Client: How does a binder grip a site where acidic side chains and exposed backbone carbonyls lie among greasy patches? The target is YceD, the large ribosomal RNA subunit accumulation protein from Alcaligenaceae, and the design is a 93-residue minibinder.

Target: MFSLTGKEQPVSESLIDALGFARAGSFLQGQARLGQFPRMLEGQLAQPKAQLEGPVNWALQGESTTSGRYFLHVTAQAKPLLECQRCLQPFVCSINVDNRVELVRTPDELDTDDLDDNSVERIVGSKRFSVLGFVEDELILAMPYVPKHEQCPSETPDQADRSARSEEQETRRQSPFSVLEQLKKN

Starting binder: GKEEIEEILDEIKEYLIELIKKNPSLWGLPYFQIVKIISIAAKRGKSEKKIRKGLQQLIEIAKEILEKAKDDEKLKKEDVEEFLKLLEKVLKN

Predicted complex (target, then binder):
């Protein structure tokens, strides 16, 4: 079998030199299985076998500037089964990553101050940088705090009973969402 | 240091797994997501101050659960109280 570009080797569990990868403008892509991301799934609904075998497409693009700054651009898509927090029924949630981080050489170059939310996050570029570990981190960061259907099948008789109980609980209990709102303001 | 924080976060995650197994009604709260975000922040070298602020957020969530829990949810309250003690002990040290 011909290698058309020399870039067809599997990289699913590969370690790379992250700064070298970015400096070279290298590109990697692959398809993992959802079950290869146990940290993302920890504490979530048990995934059916079909979901664990489902695809997670990912891509990693190294970037550099003429001023000697280095970046990784990562994309990934995963479809885990999550519990809707409005109706409490399971649903397939689409998790989409499209993010860019700056690579620095040493921890001293990381942010020492709280920068504004528009700044690109800096991470240390390891010579043994785990590609799937980084993809999993970015998937975790893209997970919604409060997963919900776009449109719940919430108007069934069973759903009406659950909705009444949920509304009563929310009325009597301060919602966890008010804590999340405080996180956003800070 | 960093390794100590990561070990503490792993212990918190293990405790959360068992807590949810005992009390499935806690499933929908963002405990795991917050702990995972804190773990990634620690791995990426974010300051101890930010990590402690994240742990304080977990405490605030646990206190809200206790404050809002119905009287007939005694086992849930006891489990959450134990988790709260663990978090407060971690922040004290």
């Amino acid at each position: 079998m011909f290698s058309l570009t020399g870039k067809e080797q599997p990289v699913s569990e590969s370690l790379i030199d992250a700064l070298g990868f970015a400096r070279a403008g290298s590109f990697l892509q692959g398809q993992a299985r959802l079950g290869q991301f146990p940290r993302m799934l920890e504490g979530q609904l048990a995934q059916p076998k079909a979901q664990l075998e489902g695809p997670v497409n990912w891509a990693l693009q190294g970037e550099s500037t003429t001023s000697g700054r280095y970046f990784l651009h990562v994309t990934a898509q995963a479809k885990p089964l999550l519990e809707c927090q409005r109706c409490l029924q399971p649903f397939v949630c689409s998790i989409n990553v499209d993010n860019r981080v700056e690579l620095v050489r040493t921890p001293d170059e990381l942010d020492t101050d709280d920068l504004d939310d528009n700044s690109v996050e800096r991470i240390v570029g390891s010579k043994r940088f785990s590609v799937l570990g980084f993809v999993e981190d970015e998937l975790i960061l893209a997970m919604p705090y409060v997963p919900k259907h776009e449109q719940c099948p919430s108007e069934t008789p069973d759903q009406a009973d659950r909705s009444a109980r949920s509304e009563e609980q929310e009325t009597r209990r301060q919602s966890p969402f008010s804590v999340l709102e405080q996180l956003k303001k800070n | 240091g960093k390794e100590e924080i990561e070990e503490i976060l792993d212990e918190i995650k293990e405790y959360l797994i068992e807590l949810i197994k005992k009390n499935p009604s806690l499933w929908g709260l963002p405990y795991f997501q917050i702990v995972k975000i804190i773990s990634i922040a620690a791995k990426r070298g974010k300051s101890e101050k930010k990590i402690r602020k994240g742990l304080q957020q977990l405490i605030e969530i646990a206190k809200e659960i206790l404050e809002k829990a119905k009287d007939d949810e005694k086992l849930k309250k006891e489990d959450v109280e134990e988790f709260l003690k663990l978090l407060e002990k971690v922040l004290k040290n």

Consultant: Polar groups that lose water need new partners, while greasy patches need a close fit. The binder mainly presents its second helix. All structures and binding outcomes here are computed, not measured. Each round is compared with the incumbent, the best design so far. Changed residues are always the binder's, and the partners they touch are the target's.

Client: The opening round puts phenylalanine in place of Trp27 and Lys36, histidine in place of Pro30 and leucine in place of Phe32. Trp27 rests on target Leu45, Pro30 grazes Tyr145, Phe32 covers Glu42 and Gly43, and Lys36 hydrogen-bonds to the backbone of Arg39, Met40 and Glu42. What happens to binding?

Consultant: It likely goes down, and no reliable pose emerges. Phenylalanine cannot donate lysine's hydrogen bonds, which may contribute.

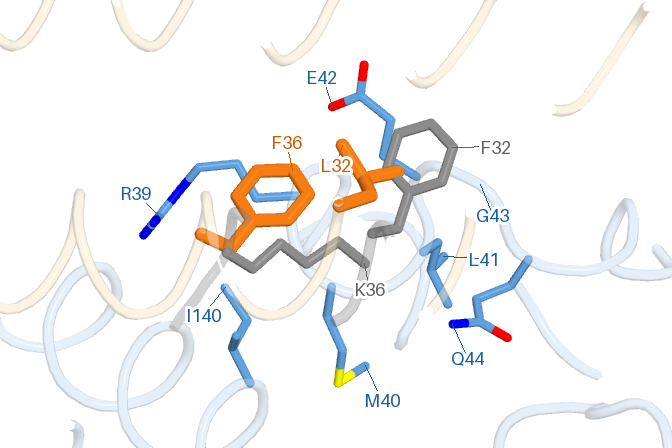
Phenylalanine in place of Lys36 and leucine in place of Phe32 near target Arg39 to Gln44, with old side chains gray, new ones orange and target residues blue. Each close-up shows one of several predicted models, with close polar atoms joined by dashes; the text goes by what most predictions agree on, which may be fewer bonds.

Client: Take aspartate in place of Lys36, histidine in place of Lys43 and Arg44, and tyrosine in place of Ile61, which has no steady partner. Lys43 pairs with target Asp137, and Arg44 with Glu121 and Glu138. Will predicted engagement strengthen?

Consultant: No, it weakens greatly, with no trustworthy pose. Stripping positive charge opposite an acidic surface is the probable cause.

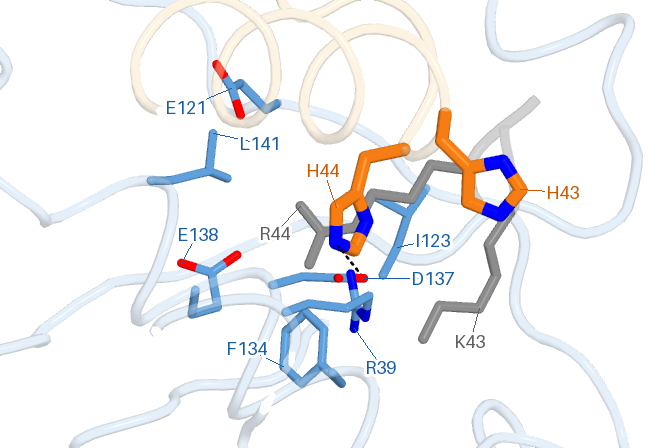
Histidine in place of Arg44 and Lys43, near target Glu121, Asp137 and Glu138.

Client: Consider isoleucine in place of Lys13, methionine in place of Leu29, valine in place of Phe32 and leucine in place of Ile37. Lys13 pairs with target Glu42, Leu29 brushes Gln85, and Ile37 lies against Leu141 and Tyr145. What is the net effect?

Consultant: A predicted loss. The binder shifts, positions 13, 29 and 32 disengage, and Leu37 keeps only target Leu141. The thinner interface probably explains it.

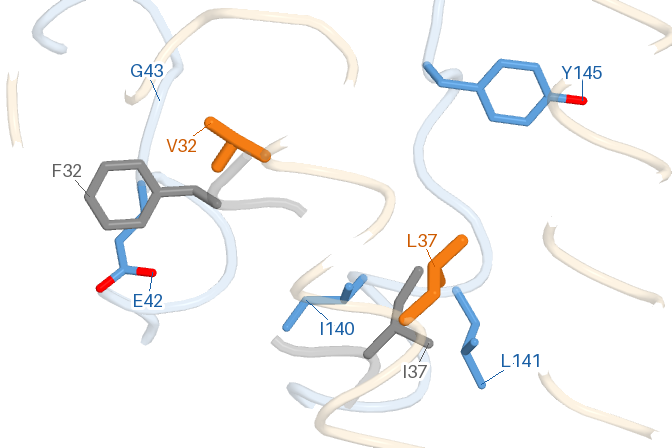
Leucine in place of Ile37 and valine in place of Phe32, with target Glu42, Leu141 and Tyr145.

Client: At those familiar sites, try methionine in place of Leu29, tyrosine in place of Phe32, glycine in place of Lys36 and leucine in place of Arg44. Does predicted binding improve?

Consultant: No, it is on a par, but in a different pose. Tyr32 finds target Leu180 and Leu44 meets Asp137. The new arrangement may offset the lost polar bonds, so it says little about the original one.

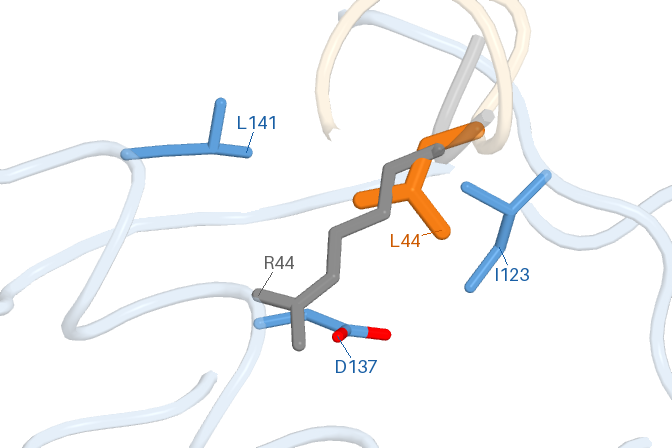
Leucine in place of Arg44 near target Ile123, Asp137 and Leu141, with the old binder laid onto the new pose.

Client: Gln33 hydrogen-bonds to the backbone of target Ile140 and leans on Tyr145. With only leucine in place of Gln33, is the binder stronger or weaker?

Consultant: Weaker, as modelled. The pose shifts, and leucine nestles against target Ile140, Met143 and Tyr145. That packing apparently cannot repay the lost hydrogen bond.

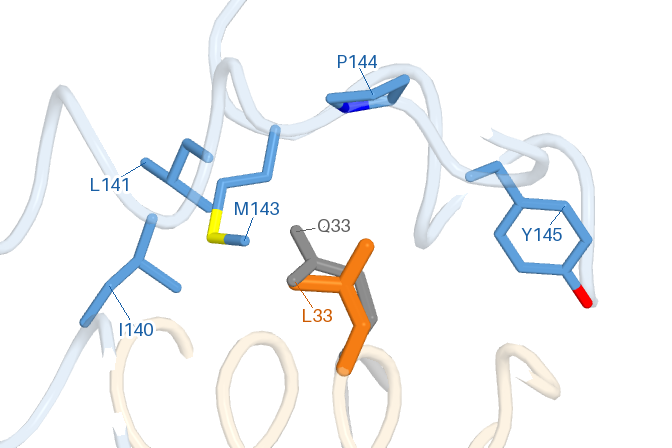
Leucine in place of Gln33, with target Ile140, Met143 and Tyr145.

Client: Now take lysine in place of Trp27, arginine in place of Leu29 and Lys43, and glutamine in place of Pro30. The old residues touch target Leu45, Gln85, Asp137 and Tyr145, respectively. How does this fare?

Consultant: It is predicted to fare better and becomes the incumbent. In a shifted pose, Lys27 bonds to the backbone of target Gln85, while Arg29 bonds to that of Gly43 and pairs with Glu83. Arg43 retains Asp137. The added polar partners plausibly help, though no single change can claim the credit.

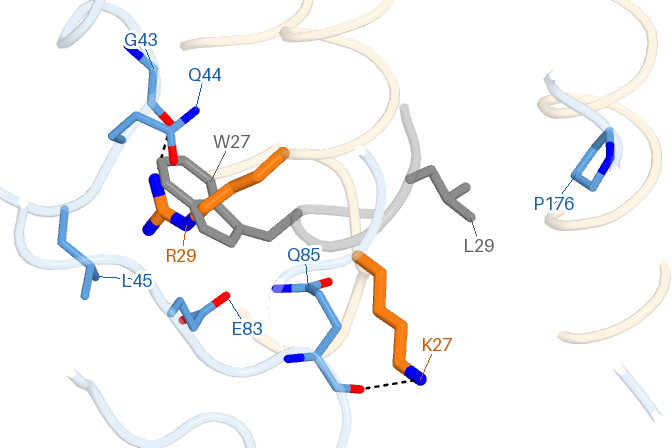
Lysine in place of Trp27 and arginine in place of Leu29, with target Gly43, Glu83 and Gln85.

Client: What happens with glutamate in place of Arg29, tyrosine in place of Phe32, arginine in place of Lys36 and threonine in place of Ser47, a loop residue grazing target Asp111?

Consultant: Binding likely goes down. The pose moves, Glu29 forfeits target Glu83 and Gly43, and Arg36 keeps its backbone bond only to Met40. Charge reversal may hurt, and arginine may fit lysine's niche poorly.

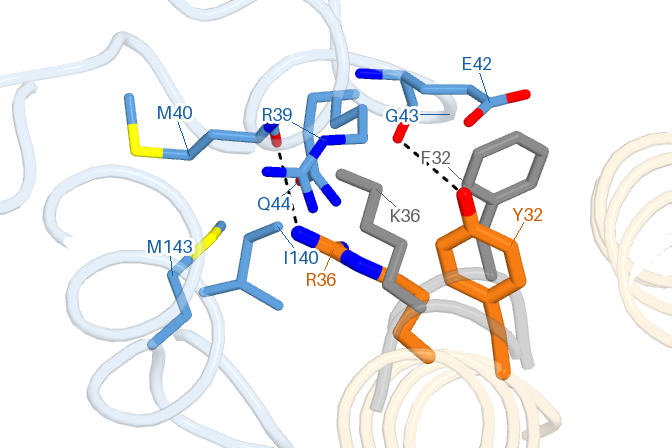
Arginine in place of Lys36 and tyrosine in place of Phe32, with target Met40, Glu42 and Gly43.

Client: Ile34 sits against target Phe177 and Leu180. Will glutamate in place of Ile34 strengthen engagement in the prediction?

Consultant: No, it stays about as strong, so the incumbent remains. Glutamate hydrogen-bonds to target Tyr145 and still touches Phe177, perhaps compensating for lost greasy contact.

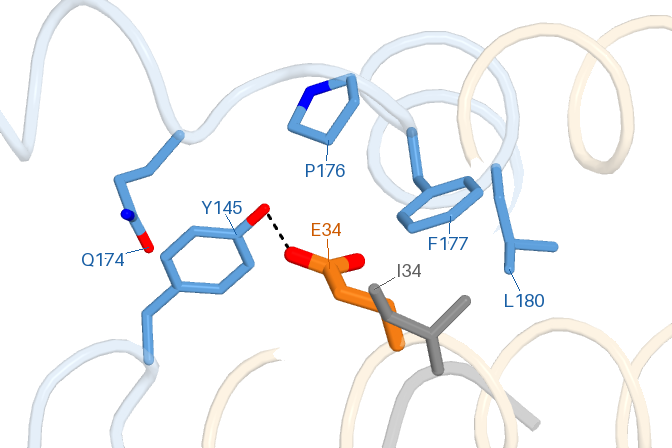
Glutamate in place of Ile34, with target Tyr145, Phe177 and Leu180.

Client: Phe32 still covers target Glu42 and Gly43. What is the net effect of leucine in place of Phe32 alone?

Consultant: A predicted gain, and it carries forward. Leucine only skims those residues, but binder Ile17 and Ile20 now reach them, and Leu26 meets target Gln85. Losing the ring may let the first helix approach. Both this change and valine here appeared in losing combinations, so context matters.

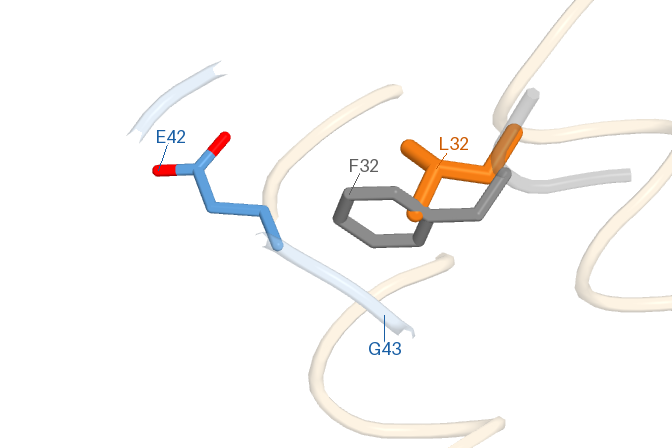
Leucine in place of Phe32, beside target Glu42 and Gly43.

Client: Try isoleucine in place of Lys13, tryptophan in place of Arg29, threonine in place of Gln33 and aspartate in place of Lys46. The first three hold their earlier polar partners, while loop residue Lys46 pairs with target Glu121 and bonds to the backbone of Arg122 and Asn186. Is predicted binding improved?

Consultant: No, it declines sharply. The binder slides and all those polar links vanish. Thr33 against target Tyr145 and Ile13 against Glu42 seem poor compensation.

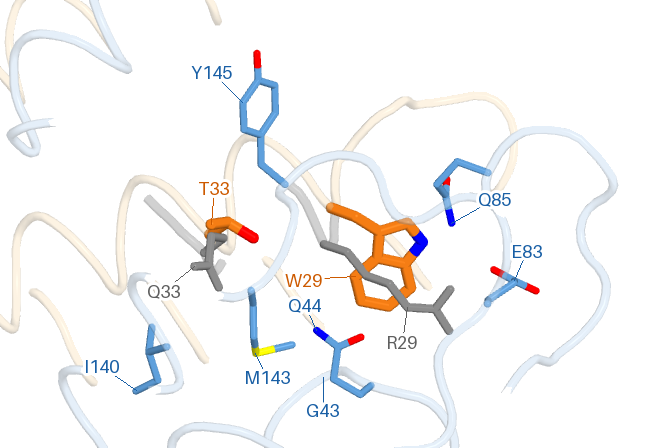
Tryptophan in place of Arg29 and threonine in place of Gln33, with target Glu83, Ile140 and Tyr145.

Client: Suppose proline in place of Leu32, leucine in place of Ile34, glutamine in place of Arg44 and aspartate in place of Lys46. Ile34 now contacts target Tyr145, Pro176, Val179 and Leu180, and both basic residues pair with Glu121. Stronger or weaker?

Consultant: Far weaker in the prediction, without a dependable pose. Proline may distort the helix, and the target's acids lose their counter-charges.

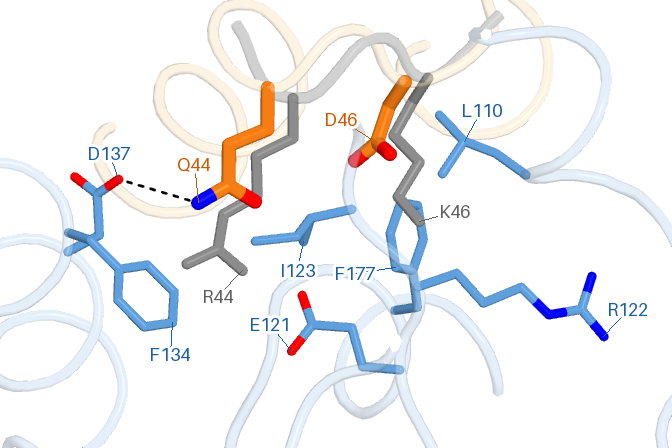
Glutamine in place of Arg44 and aspartate in place of Lys46, near target Glu121, Arg122 and Asp137.

Client: How does the design fare with proline in place of both backbone-bonding residues Arg29 and Lys36, tyrosine in place of Arg44, and asparagine in place of Gly54, which brushes target Val179?

Consultant: Much worse, as computed, and its placement is uncertain. Prolines donate no hydrogen bonds and probably disrupt the helix, while tyrosine cannot form arginine's salt bridges.

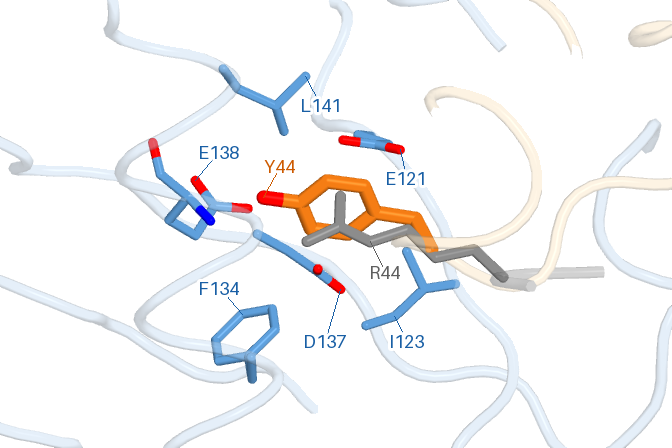
Tyrosine in place of Arg44 near target Glu121, Phe134 and Glu138, with the variant laid onto the earlier pose.

Client: Take proline in place of Leu26, and leucine in place of Gly28, Ile34 and Phe83. Leu26 touches target Gln85 and Ile34 the patch around Val179; the others lack steady partners. What happens?

Consultant: Binding likely goes up, giving a new incumbent. Pro26 keeps target Gln85, and Leu34 rests on Pro176 and Val179. The contacts do not explain the gain, though proline is generally tolerated near a helix's start.

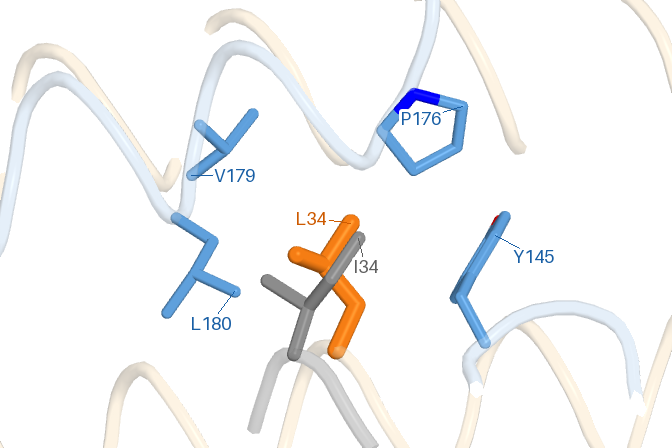
Leucine in place of Ile34, with target Tyr145, Pro176, Val179 and Leu180.

Client: Consider glutamate in place of Lys2, which is off the interface, proline in place of Gln30, which hydrogen-bonds to target Gln85, phenylalanine in place of Leu32 and isoleucine in place of Leu34. Will modelled engagement strengthen?

Consultant: No, it weakens greatly. Pro30 trades that bond for contact with target Tyr145 and Val146, Ile34 moves to Leu180 and Leu183, and Phe32 covers Glu42 and Gly43 again. The lost bond and restored ring are both suspects.

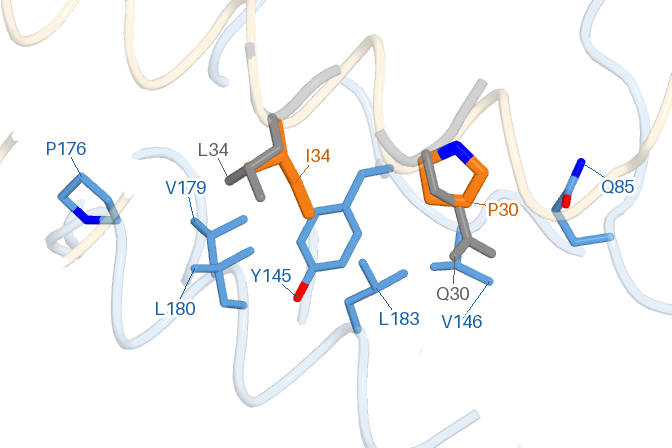
Proline in place of Gln30 and isoleucine in place of Leu34, with target Gln85, Tyr145 and Leu180.

Client: What is the net effect of valine in place of Ile8 and Ile38, lysine in place of Tyr15 and isoleucine in place of Leu75? Only Ile38 steadily touches the target, at Val179 and Leu183.

Consultant: A predicted gain, and all are kept. Val38 retains target Leu183, while binder Arg44 adds a salt bridge to Asp137 and Lys46 settles against Asn186. Subtle reseating may be responsible.

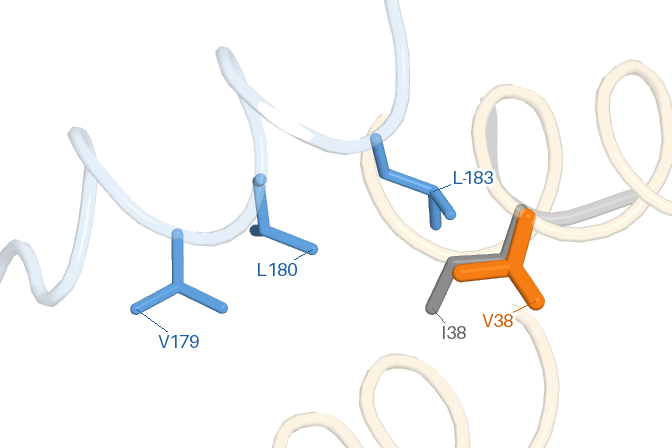
Valine in place of Ile38, with target Val179, Leu180 and Leu183.

Client: Try phenylalanine in place of Arg29, glycine in place of Gln33, histidine in place of Arg44, and aspartate in place of Glu64, which skims target Gln174. The first three hold target Glu83, Ile140 and the acids around Asp137, respectively. Does predicted binding improve?

Consultant: No, it falls steeply. The pose shifts, Phe29 lies on target Gln85 and Gly33 loses contact. His44 hydrogen-bonds to Asp137, but being shorter and mostly neutral, probably cannot replace arginine's salt bridges.

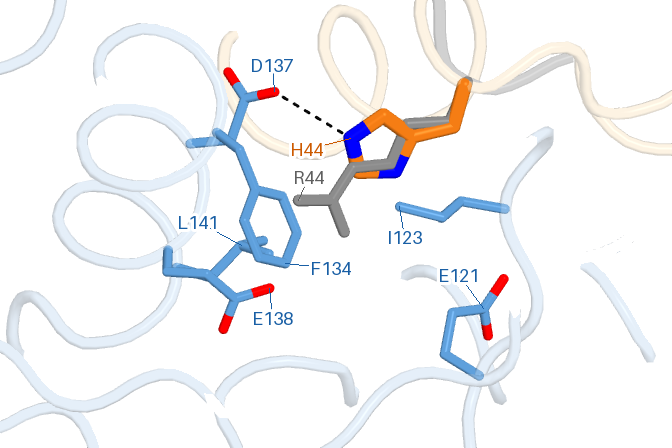
Histidine in place of Arg44, with target Glu121, Ile123, Asp137 and Glu138.

Client: Suppose histidine in place of Lys36, glutamate in place of Arg44, serine in place of Lys46 and leucine in place of Ile61. The basic residues hold their usual partners, and Ile61 grazes target Pro176. Stronger or weaker?

Consultant: Predicted to be far weaker, with no convincing pose. Glutamate would face the target's acids, and neither lysine remains to help.

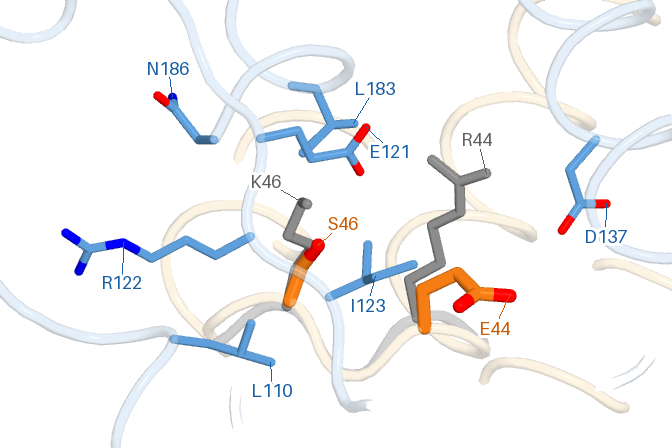
Glutamate in place of Arg44 and serine in place of Lys46 near target Glu121 and Asp137, with the variant laid onto the earlier pose.

Client: Which design is best overall?

Consultant: The incumbent from round fifteen, which also carries the changes from rounds six, nine and thirteen. It is predicted to bind far better than the start, with a confidently modelled interface.

Its sequence: GKEEIEEVLDEIKEKLIELIKKNPSPKLRQYLQLVKIVSIAARRGKSEKKIRKGLQQLIEIAKEILEKAKDDEKIKKEDVEELLKLLEKVLKN

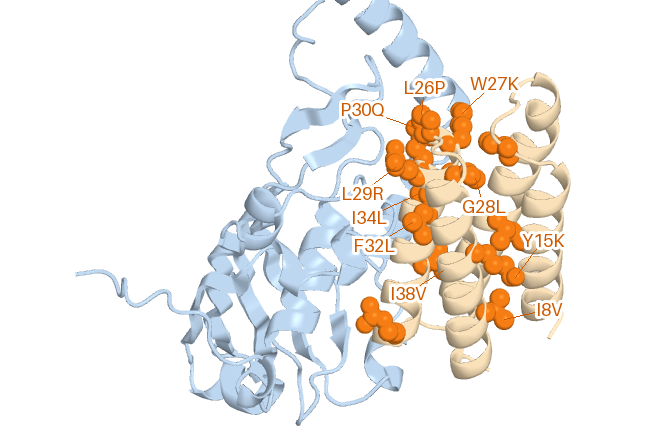
The whole final complex, target pale blue and binder pale orange, with side chains that differ from the start as orange spheres.

Client: What does this target want from a binder?

Consultant: The predictions favor long, positively charged side chains facing its acids: binder Arg29 for target Glu83, Arg43 for Asp137, Arg44 for Glu121, Asp137 and Glu138, and Lys46 for Glu121. They favor hydrogen-bond donors too: Lys36 for the backbone of target Arg39, Met40 and Glu42, Gln33 for that of Ile140, and Gln30 for Gln85.

Aliphatic side chains suit the rest, with binder Ile37 and Ile40 on target Leu141, Val38 and Ala41 on Leu183, and Ile17 and Ile20 on Glu42 and Gly43. Position 32 prefers leucine to phenylalanine, while 34 can tolerate glutamate.

Avoid acids at binder positions 29, 36, 44 and 46, prolines well inside the second helix, and trading Gln33's hydrogen bond for greasy contact. Only positions 32, 33 and 34 are changed alone, so the other preferences are less certain.